Student: The target is a cytosolic protein from Bacillales, with this sequence: MQQALINFYYQFHTKQHYFLCHDILEDAWKAENNYSKQDAVVSLILFATACYHYRRNNLKGAYKSFNKSKEIIQNAKDRDALYLNLNDYQLLIEQQIAKLNAAKPFSSVILPITPVFERIIKANYPDYDYNQETATDPFIVDHHMRRDRSEVIAAKEEAIQLRKHRRN

The starting minibinder is: MARKRYADMTPEEQRRVDARQVVKFMIFYIEIIMDGKLGGLTFREQLRITAEFMGEDPEAFFAEYEPAVEEEARRRAR

Modelled complex:
């Protein structure tokens, strides 16, 4: 679980790959023998899911996902397992719901990771950073919509290599 | 995932991973957000409803992911 959270926060903040964020934590969650729909991690999966929809202007999907995310974290008993400031996290969910109710556009989101855990993430990913600009790569933004995977795969590989070279 | 990076996969391996991830994403909606409110519907009927959650036309969406939908349906029948 800890390594999955490290990977999740990197993808969430640095790459803004919210669909991959969902996949990372869902796999780690269901790998637990006693996994439950009431586990705190389910709130965080739903938060990433909501961000995926919100950025794509699917406000209905985002609203449903944020509301369920809020419900789960409020009732979770293992809330300390996420390495978040829980008061700030819950306030952040409410702020996103308020933005949706006001029909405000999506903007990049910063999860309130504890300072200790942020240092662990930076040790695992030296290029870890909060990317303030909303991601525009169609493979990241519209991940589920691609019909021709050969063309998408080639473009993704080229873009990743160019970014890695330029950011190193 | 944990065993092989996506970038290191063959195009066929990547297609299977992508398709399964989309189907799992839709099932997560059914199980967690709908919380059984779609009872009495077949698995394919439930996935048609969840296509709206993804912001997609159901028929076009199924045409893209039919093998992964069928594989997951067989998995659930176990």
């Amino acid at each position: 679980m800890q390594q999955a959270l490290i990977n999740f926060y990197y993808q969430f903040h640095t790459k803004q790959h919210y669909f991959l964020c969902h996949d990372i934590l869902e796999d780690a969650w269901k790998a637990e023998n006693n996994y439950s729909k009431q586990d705190a991690v389910v709130s965080l999966i739903l938060f990433a899911t909501a961000c995926y929809h919100y950025r794509r202007n699917n406000l209905k999907g985002a609203y449903k996902s944020f509301n369920k995310s809020k419900e789960i974290i409020q009732n979770a008993k293992d809330r300390d397992a996420l390495y978040l400031n829980l008061n700030d996290y819950q306030l952040l969910i409410e702020q996103q719901i308020a933005k949706l109710n006001a029909a405000k556009p999506f903007s990049s989101v910063i999860l309130p990771i504890t300072p200790v855990f942020e240092r662990i993430i930076k040790a695992n990913y030296p290029d870890y950073d909060y990317n303030q600009e909303t991601a525009t790569d169609p493979f990241i933004v519209d991940h589920h919509m691609r019909r021709d995977r050969s063309e998408v795969i080639a473009a993704k590989e080229e873009a990743i290599q160019l970014r890695k070279h330029r950011r190193n | 995932m944990a065993r092989k990076r996506y970038a290191d996969m063959t195009p066929e391996e990547q297609r299977r991973v992508d398709a399964r991830q989309v189907v799992k994403f839709m099932i997560f909606y059914i199980e967690i957000i709908m919380d059984g409110k779609l009872g009495g519907l077949t698995f394919r009927e439930q996935l048609r409803i969840t296509a709206e959650f993804m912001g997609e036309d159901p028929e076009a969406f199924f045409a893209e992911y039919e093998p992964a939908v069928e594989e997951e349906a067989r998995r659930r029948a176990r």

Every structure and every effect on binding discussed here is computed rather than measured.

The first mutant combines M1V and E56S, both in binder loops. M1 has no lasting contact with the target, while E56 forms a salt bridge with target R56, hydrogen-bonds to H144 and rests against H144 and M145. How does it fare?

Tutor: It is about level by the score, so the starting design remains the parent, meaning the best design so far, from which each mutant is made. V1 stays free and S56 only grazes target H144. The binder shifts, and its I32 leaves target K68. The contacts of E56 appear dispensable in this setting.

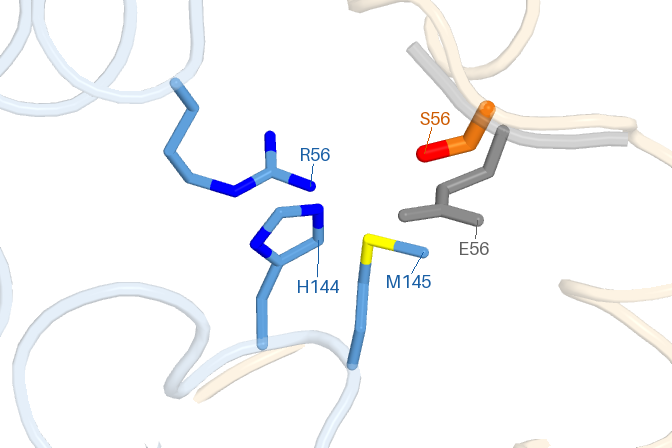
E56S is shown with target R56, H144 and M145, with the old side chain gray, the new one orange and target residues blue. Here and below, any dashes link polar atoms that lie close in one sampled model; only those that persist from model to model count as bonds in the text.

Student: What about V22I? This valine, in the binder's first helix, lies against target H144.

Tutor: The score hardly separates it from the parent, and the valine stays. I22 leans on target F19 instead, so one modest contact may simply replace another.

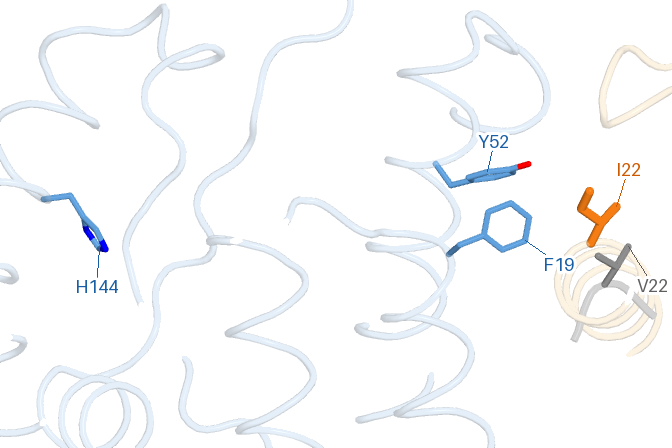
V22I is shown with target F19, Y52 and H144.

Student: In the same helix, F28 nestles among target H22, E26, W29, V42, I45 and L46. What does F28W do?

Tutor: That mutant is inferior by the score. The prediction cannot place it reliably on the target, so there are no new contacts to read. A pocket that fits a phenyl ring may be too tight for the larger indole.

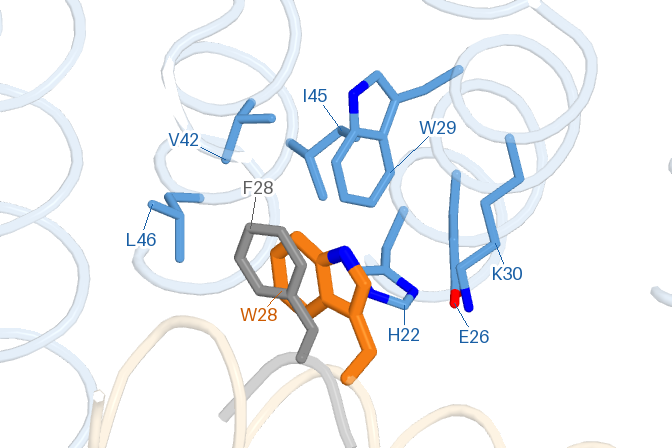
F28W is shown with target H22, E26, W29, V42, I45 and L46.

Student: One turn away, binder F25 touches target F19, H22, T49, Y52 and H53. How does F25D compare?

Tutor: By the score it is inferior to the parent, again with no dependable binding pose. Aspartate probably covers this largely aromatic patch poorly, and burying its charge would be costly.

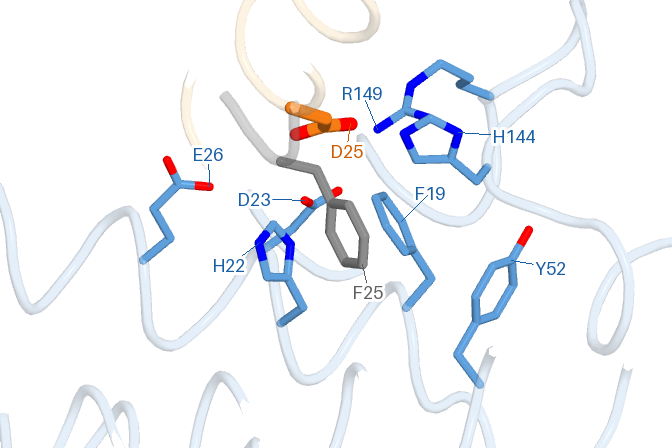
F25D is shown with target residues including F19, H22, D23 and Y52.

Student: F53, in the binder's second helix, has a backbone hydrogen bond to target N58. What happens with F53E?

Tutor: It is superior by the score and becomes the parent. E53 keeps the backbone bond and adds salt bridges to target K60 and K64. The likely benefit is an acid beside lysines whose charge phenylalanine cannot balance.

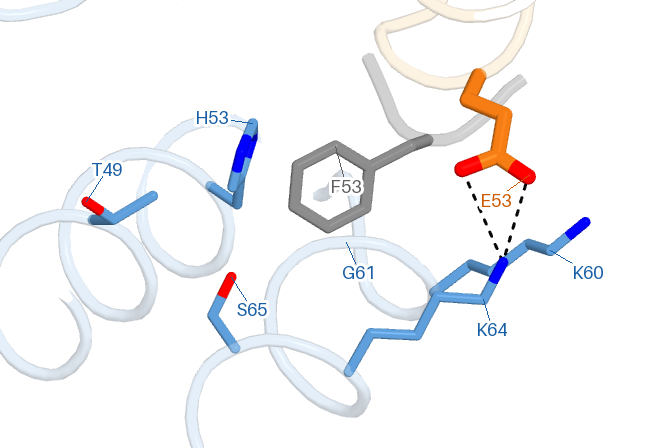
F53E is shown with target residues including K60, G61 and K64.

Student: Next come Q21R and T42S together. In the first helix, Q21 lies against target F19 and D23 and hydrogen-bonds to D23. Binder T42 is in a loop with no regular target partner.

Tutor: This pair is superior by the score, and both mutations join F53E in the parent. R21 keeps the packing and forms a salt bridge with target D23, while S42 stays off the interface. The new charge pair is the plausible cause, though neither mutation is tested alone.

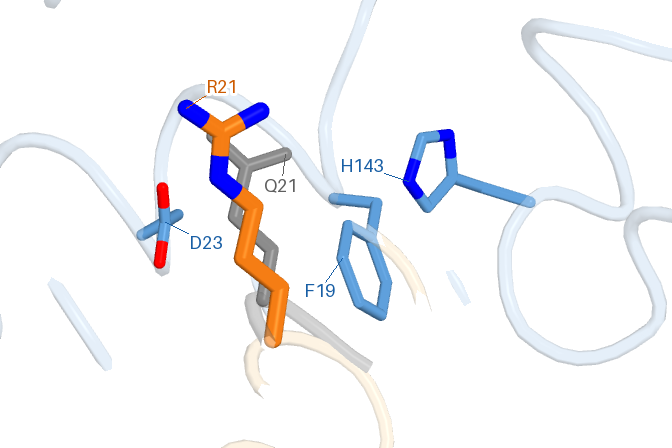
Q21R is shown with target F19, D23 and H143.

Student: And R21N, replacing the arginine that now touches target F19 and pairs with D23?

Tutor: The result is inferior by the score, so arginine stays. N21 still touches target D23, but the salt bridge and the F19 contact go, and binder K24 loses its own bridge to D23. Since arginine also compares well with glutamine, length combined with positive charge seems to suit this position.

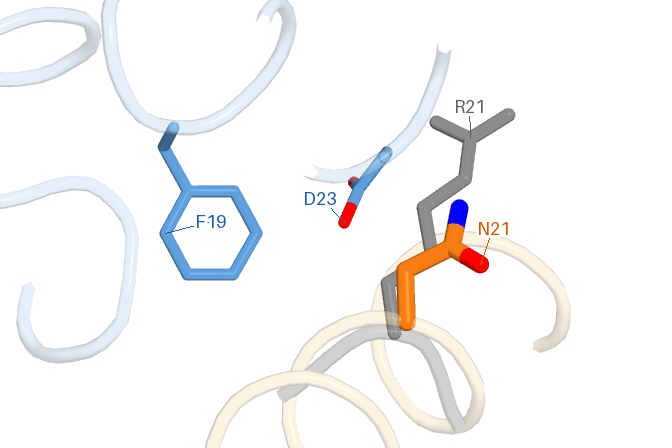
R21N is shown with target F19 and D23.

Student: What of I32M with E56H? In this parent, first-helix I32 sits against target K37 and L46, and binder E56 against target M145.

Tutor: Together they are inferior by the score, and neither is kept. The binder moves, M32 holds target K37 but exchanges L46 for V42, and H56 only brushes target H144. Flexible methionine may fit less snugly than branched isoleucine, but the histidine could equally be responsible.

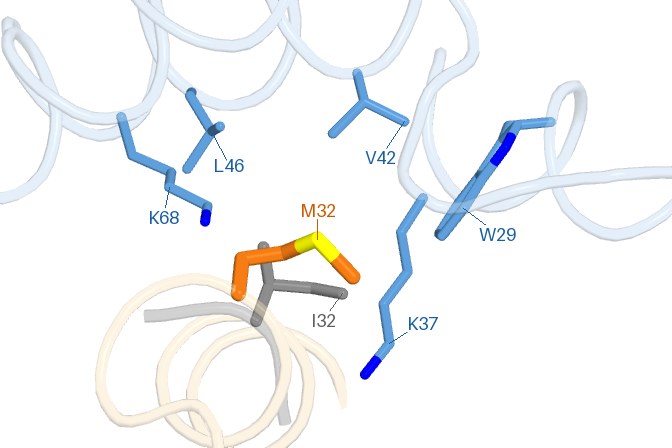
I32M is shown with target W29, K37, V42, L46 and K68.

Student: Y65, in the binder's third helix, hydrogen-bonds to the backbone of target H144. How does Y65H do?

Tutor: It roughly ties by the score, leaving the parent unchanged. H65 makes the same bond, and binder M54 gains a backbone hydrogen bond to target N58. Either polar ring can apparently fill this role.

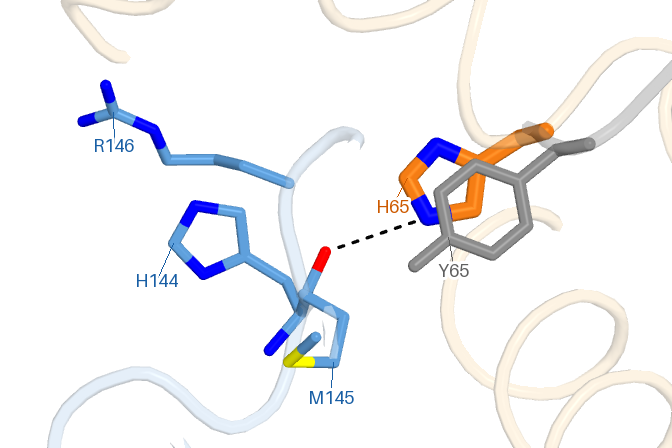
Y65H is shown with target H144, M145 and R146.

Student: Also in the third helix, A60 makes no persistent target contact. What about A60E?

Tutor: There is little difference by the score, and alanine stays. E60 finds no steady partner either, presumably leaving its charge in water.

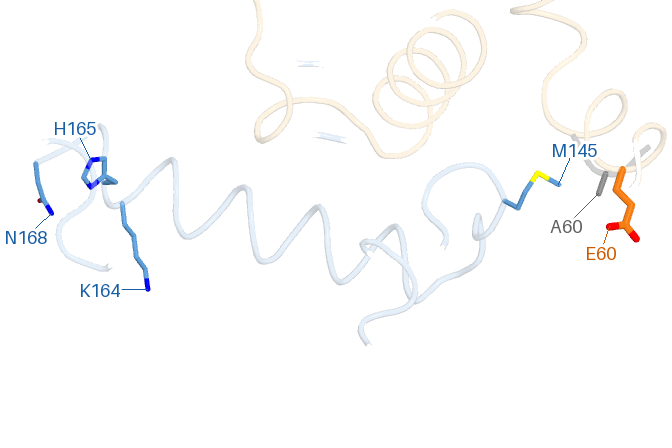
A60E is shown with target M145, K164, H165 and N168.

Student: Binder F28 currently contacts target H22, E26, W29, I45 and L46. What does F28V give?

Tutor: A mutant that is far inferior by the score. V28 reaches only target E26, and binder E53 loses its backbone bond to target N58. Binder I32 picks up target W29, V42 and K68, evidently without making up the loss. Valine probably leaves the pocket underfilled. Taken with tryptophan, this suggests that size and shape matter here as well as hydrophobicity.

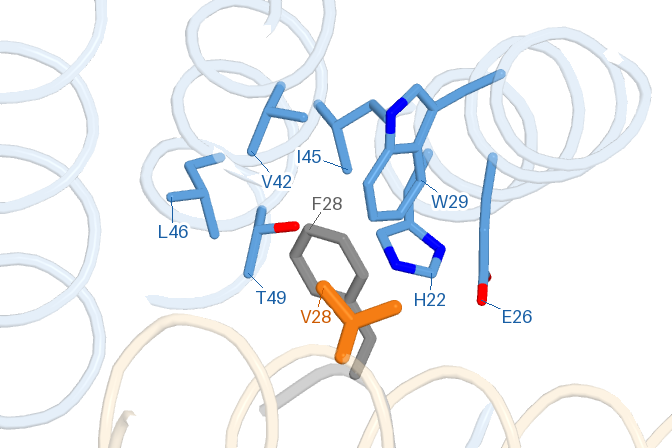
F28V is shown with target residues including H22, E26, W29, I45 and L46.

Student: Now E56Q with F61S. Binder E56 rests on target M145, and F61, in the third helix, has no stable contact with the target.

Tutor: The combination is inferior by the score and is set aside. Q56 still touches target M145 and S61 gains no partner, yet the pose changes. These contacts do not explain the result. F61 might support the binder's own fold, but its effect is not isolated.

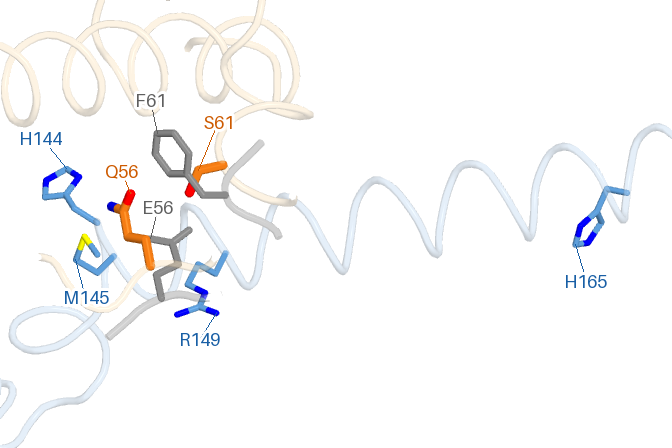
E56Q and F61S are shown with target H144, M145, R149 and H165.

Student: Y29, in the binder's first helix, just skims target H53, G61, K64 and S65. What happens with Y29E?

Tutor: By the score it is far superior, and it becomes the parent. E29 hydrogen-bonds to target H53 and the binder resettles. Its V22 gains target F19, its I32 gains target V42, and its E52 makes a backbone hydrogen bond to target K60. Meanwhile binder R21, F25 and I33 stop packing against target D23, H53 and K64, respectively. Replacing a bulky, loosely engaged ring with a smaller hydrogen-bond acceptor may let the whole helix seat better, and the nearby target lysines may welcome the charge.

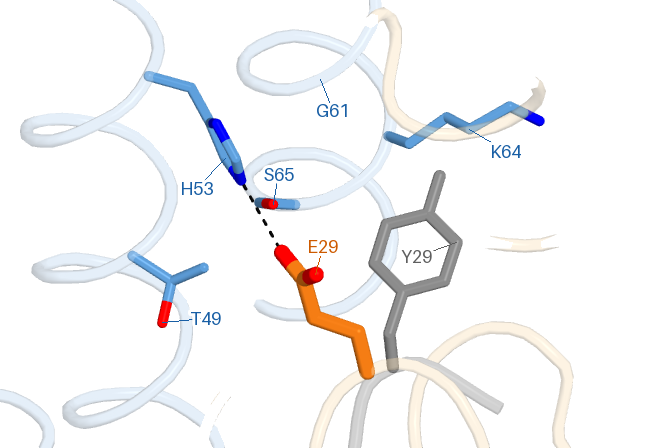
Y29E is shown with target T49, H53, G61, K64 and S65.

Student: How about A60I with E66N? Both positions are in the binder's third helix, and neither has a sustained target contact.

Tutor: That mutant is far inferior by the score, so the parent stands. The new residues also stay clear of the target, but the binder shifts. Its E52 and M54 lose backbone bonds to target K60 and N58, and its E53 stops packing against target K64, although its F25 regains target H53. The effect seems indirect, perhaps through the arrangement of the binder's helices, and cannot be assigned to either mutation.

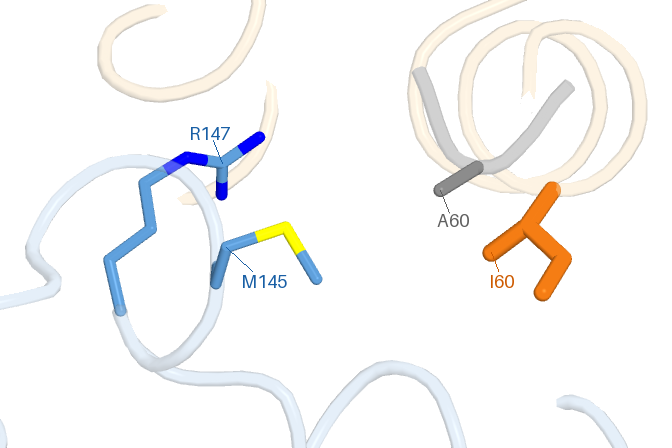
A60I is shown with target M145 and R147.

Student: Consider E56Y with Y65F. Binder E56 now has a salt bridge to target R56 and a hydrogen bond to N58. Binder Y65 lies against target H144 and bonds to its backbone.

Tutor: The mutant comes out about even by the score and is not carried forward. In an altered pose, Y56 lies against target H53 and M145, F65 also meets M145, and binder K24 slips off target E26. New aromatic packing may offset the lost polar bonds.

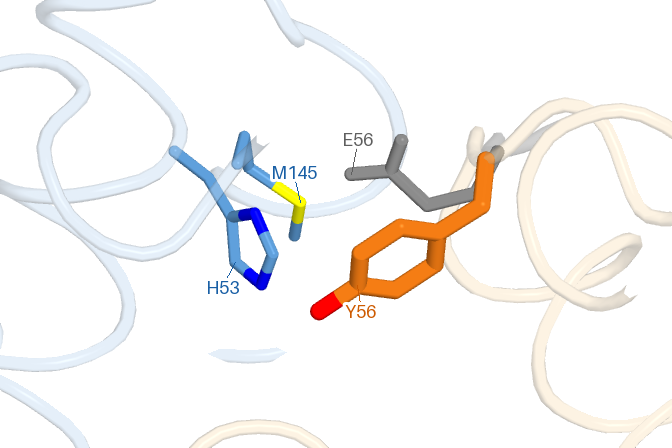
E56Y is shown with target H53 and M145, with the old binder overlaid on the new pose.

Student: What about F25H with G55W? Binder F25 contacts target F19, H22, T49 and Y52, while G55, in a binder loop, lightly touches target N58 and K60.

Tutor: Compared with the parent, it is inferior by the score. H25 keeps target F19 and H22 and now touches and hydrogen-bonds to D23, but leaves T49 and Y52. W55 settles against target H53. As the pose moves, binder I32 and I33 reach target K68, and binder E56 trades its hydrogen bond to target N58 for packing. As with F25D, a more polar residue may suit this patch less well, though the tryptophan could contribute.

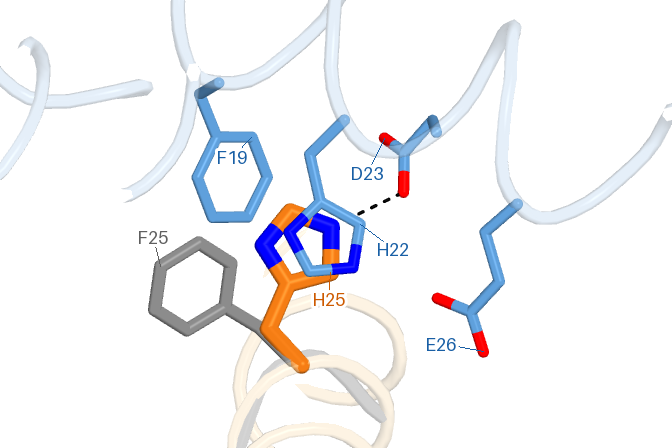
F25H is shown with target F19, H22, D23 and E26, with the old binder overlaid on the new pose.

Student: E70, in the binder's third helix, has no consistent target partner. What does reversing its charge with E70R do?

Tutor: It is essentially unchanged by the score, and the parent stays. R70 finds no partner either, and binder Y65 stops packing against target H144. Charge at this position seems to matter little.

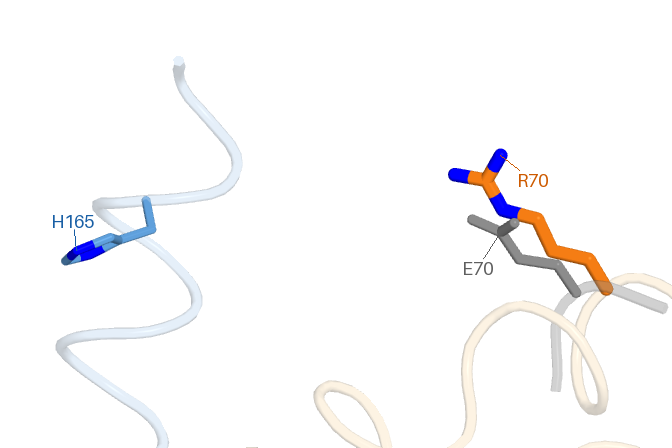
E70R is shown with target H165.

Student: Which design is best overall?

Tutor: The one carrying Q21R, Y29E, T42S and F53E. It is far superior to the start by the score, and its interface is predicted with confidence. Its sequence is: MARKRYADMTPEEQRRVDARRVVKFMIFEIEIIMDGKLGGLSFREQLRITAEEMGEDPEAFFAEYEPAVEEEARRRAR

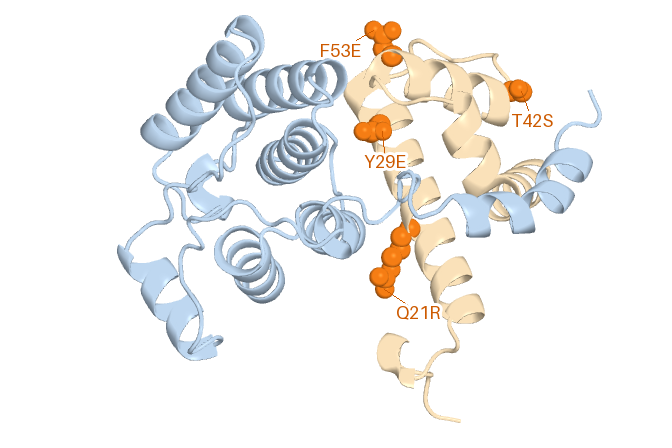
The final complex is shown with the target pale blue, the binder pale orange and side chains that differ from the start as orange spheres.

Student: So what does this target want from a binder?

Tutor: The predictions favor a first helix with a hydrophobic center. Binder F25 covers target F19, H22, T49 and Y52, and binder F28 fits among target H22, E26, W29, I45 and L46. The binder's I32 and I33 extend that surface around target L46.

Around the center, they favor complementary polar side chains. Binder position 21 suits a long, positive residue facing target D23, position 29 a glutamate bonding to target H53, and position 53 an acid facing target K64. Binder K24, E31, D35 and E64 add modelled salt bridges, though no mutant tests them directly. Binder positions 22, 65 and 70 tolerate the replacements tried, while position 56 gives mixed results and is never changed alone.

The predictions argue against shrinking or enlarging binder F28, putting a polar residue at 25, or placing a short, neutral one at 21. They also call for care in the third helix, where mutations without steady target contacts can still unsettle the modelled interface.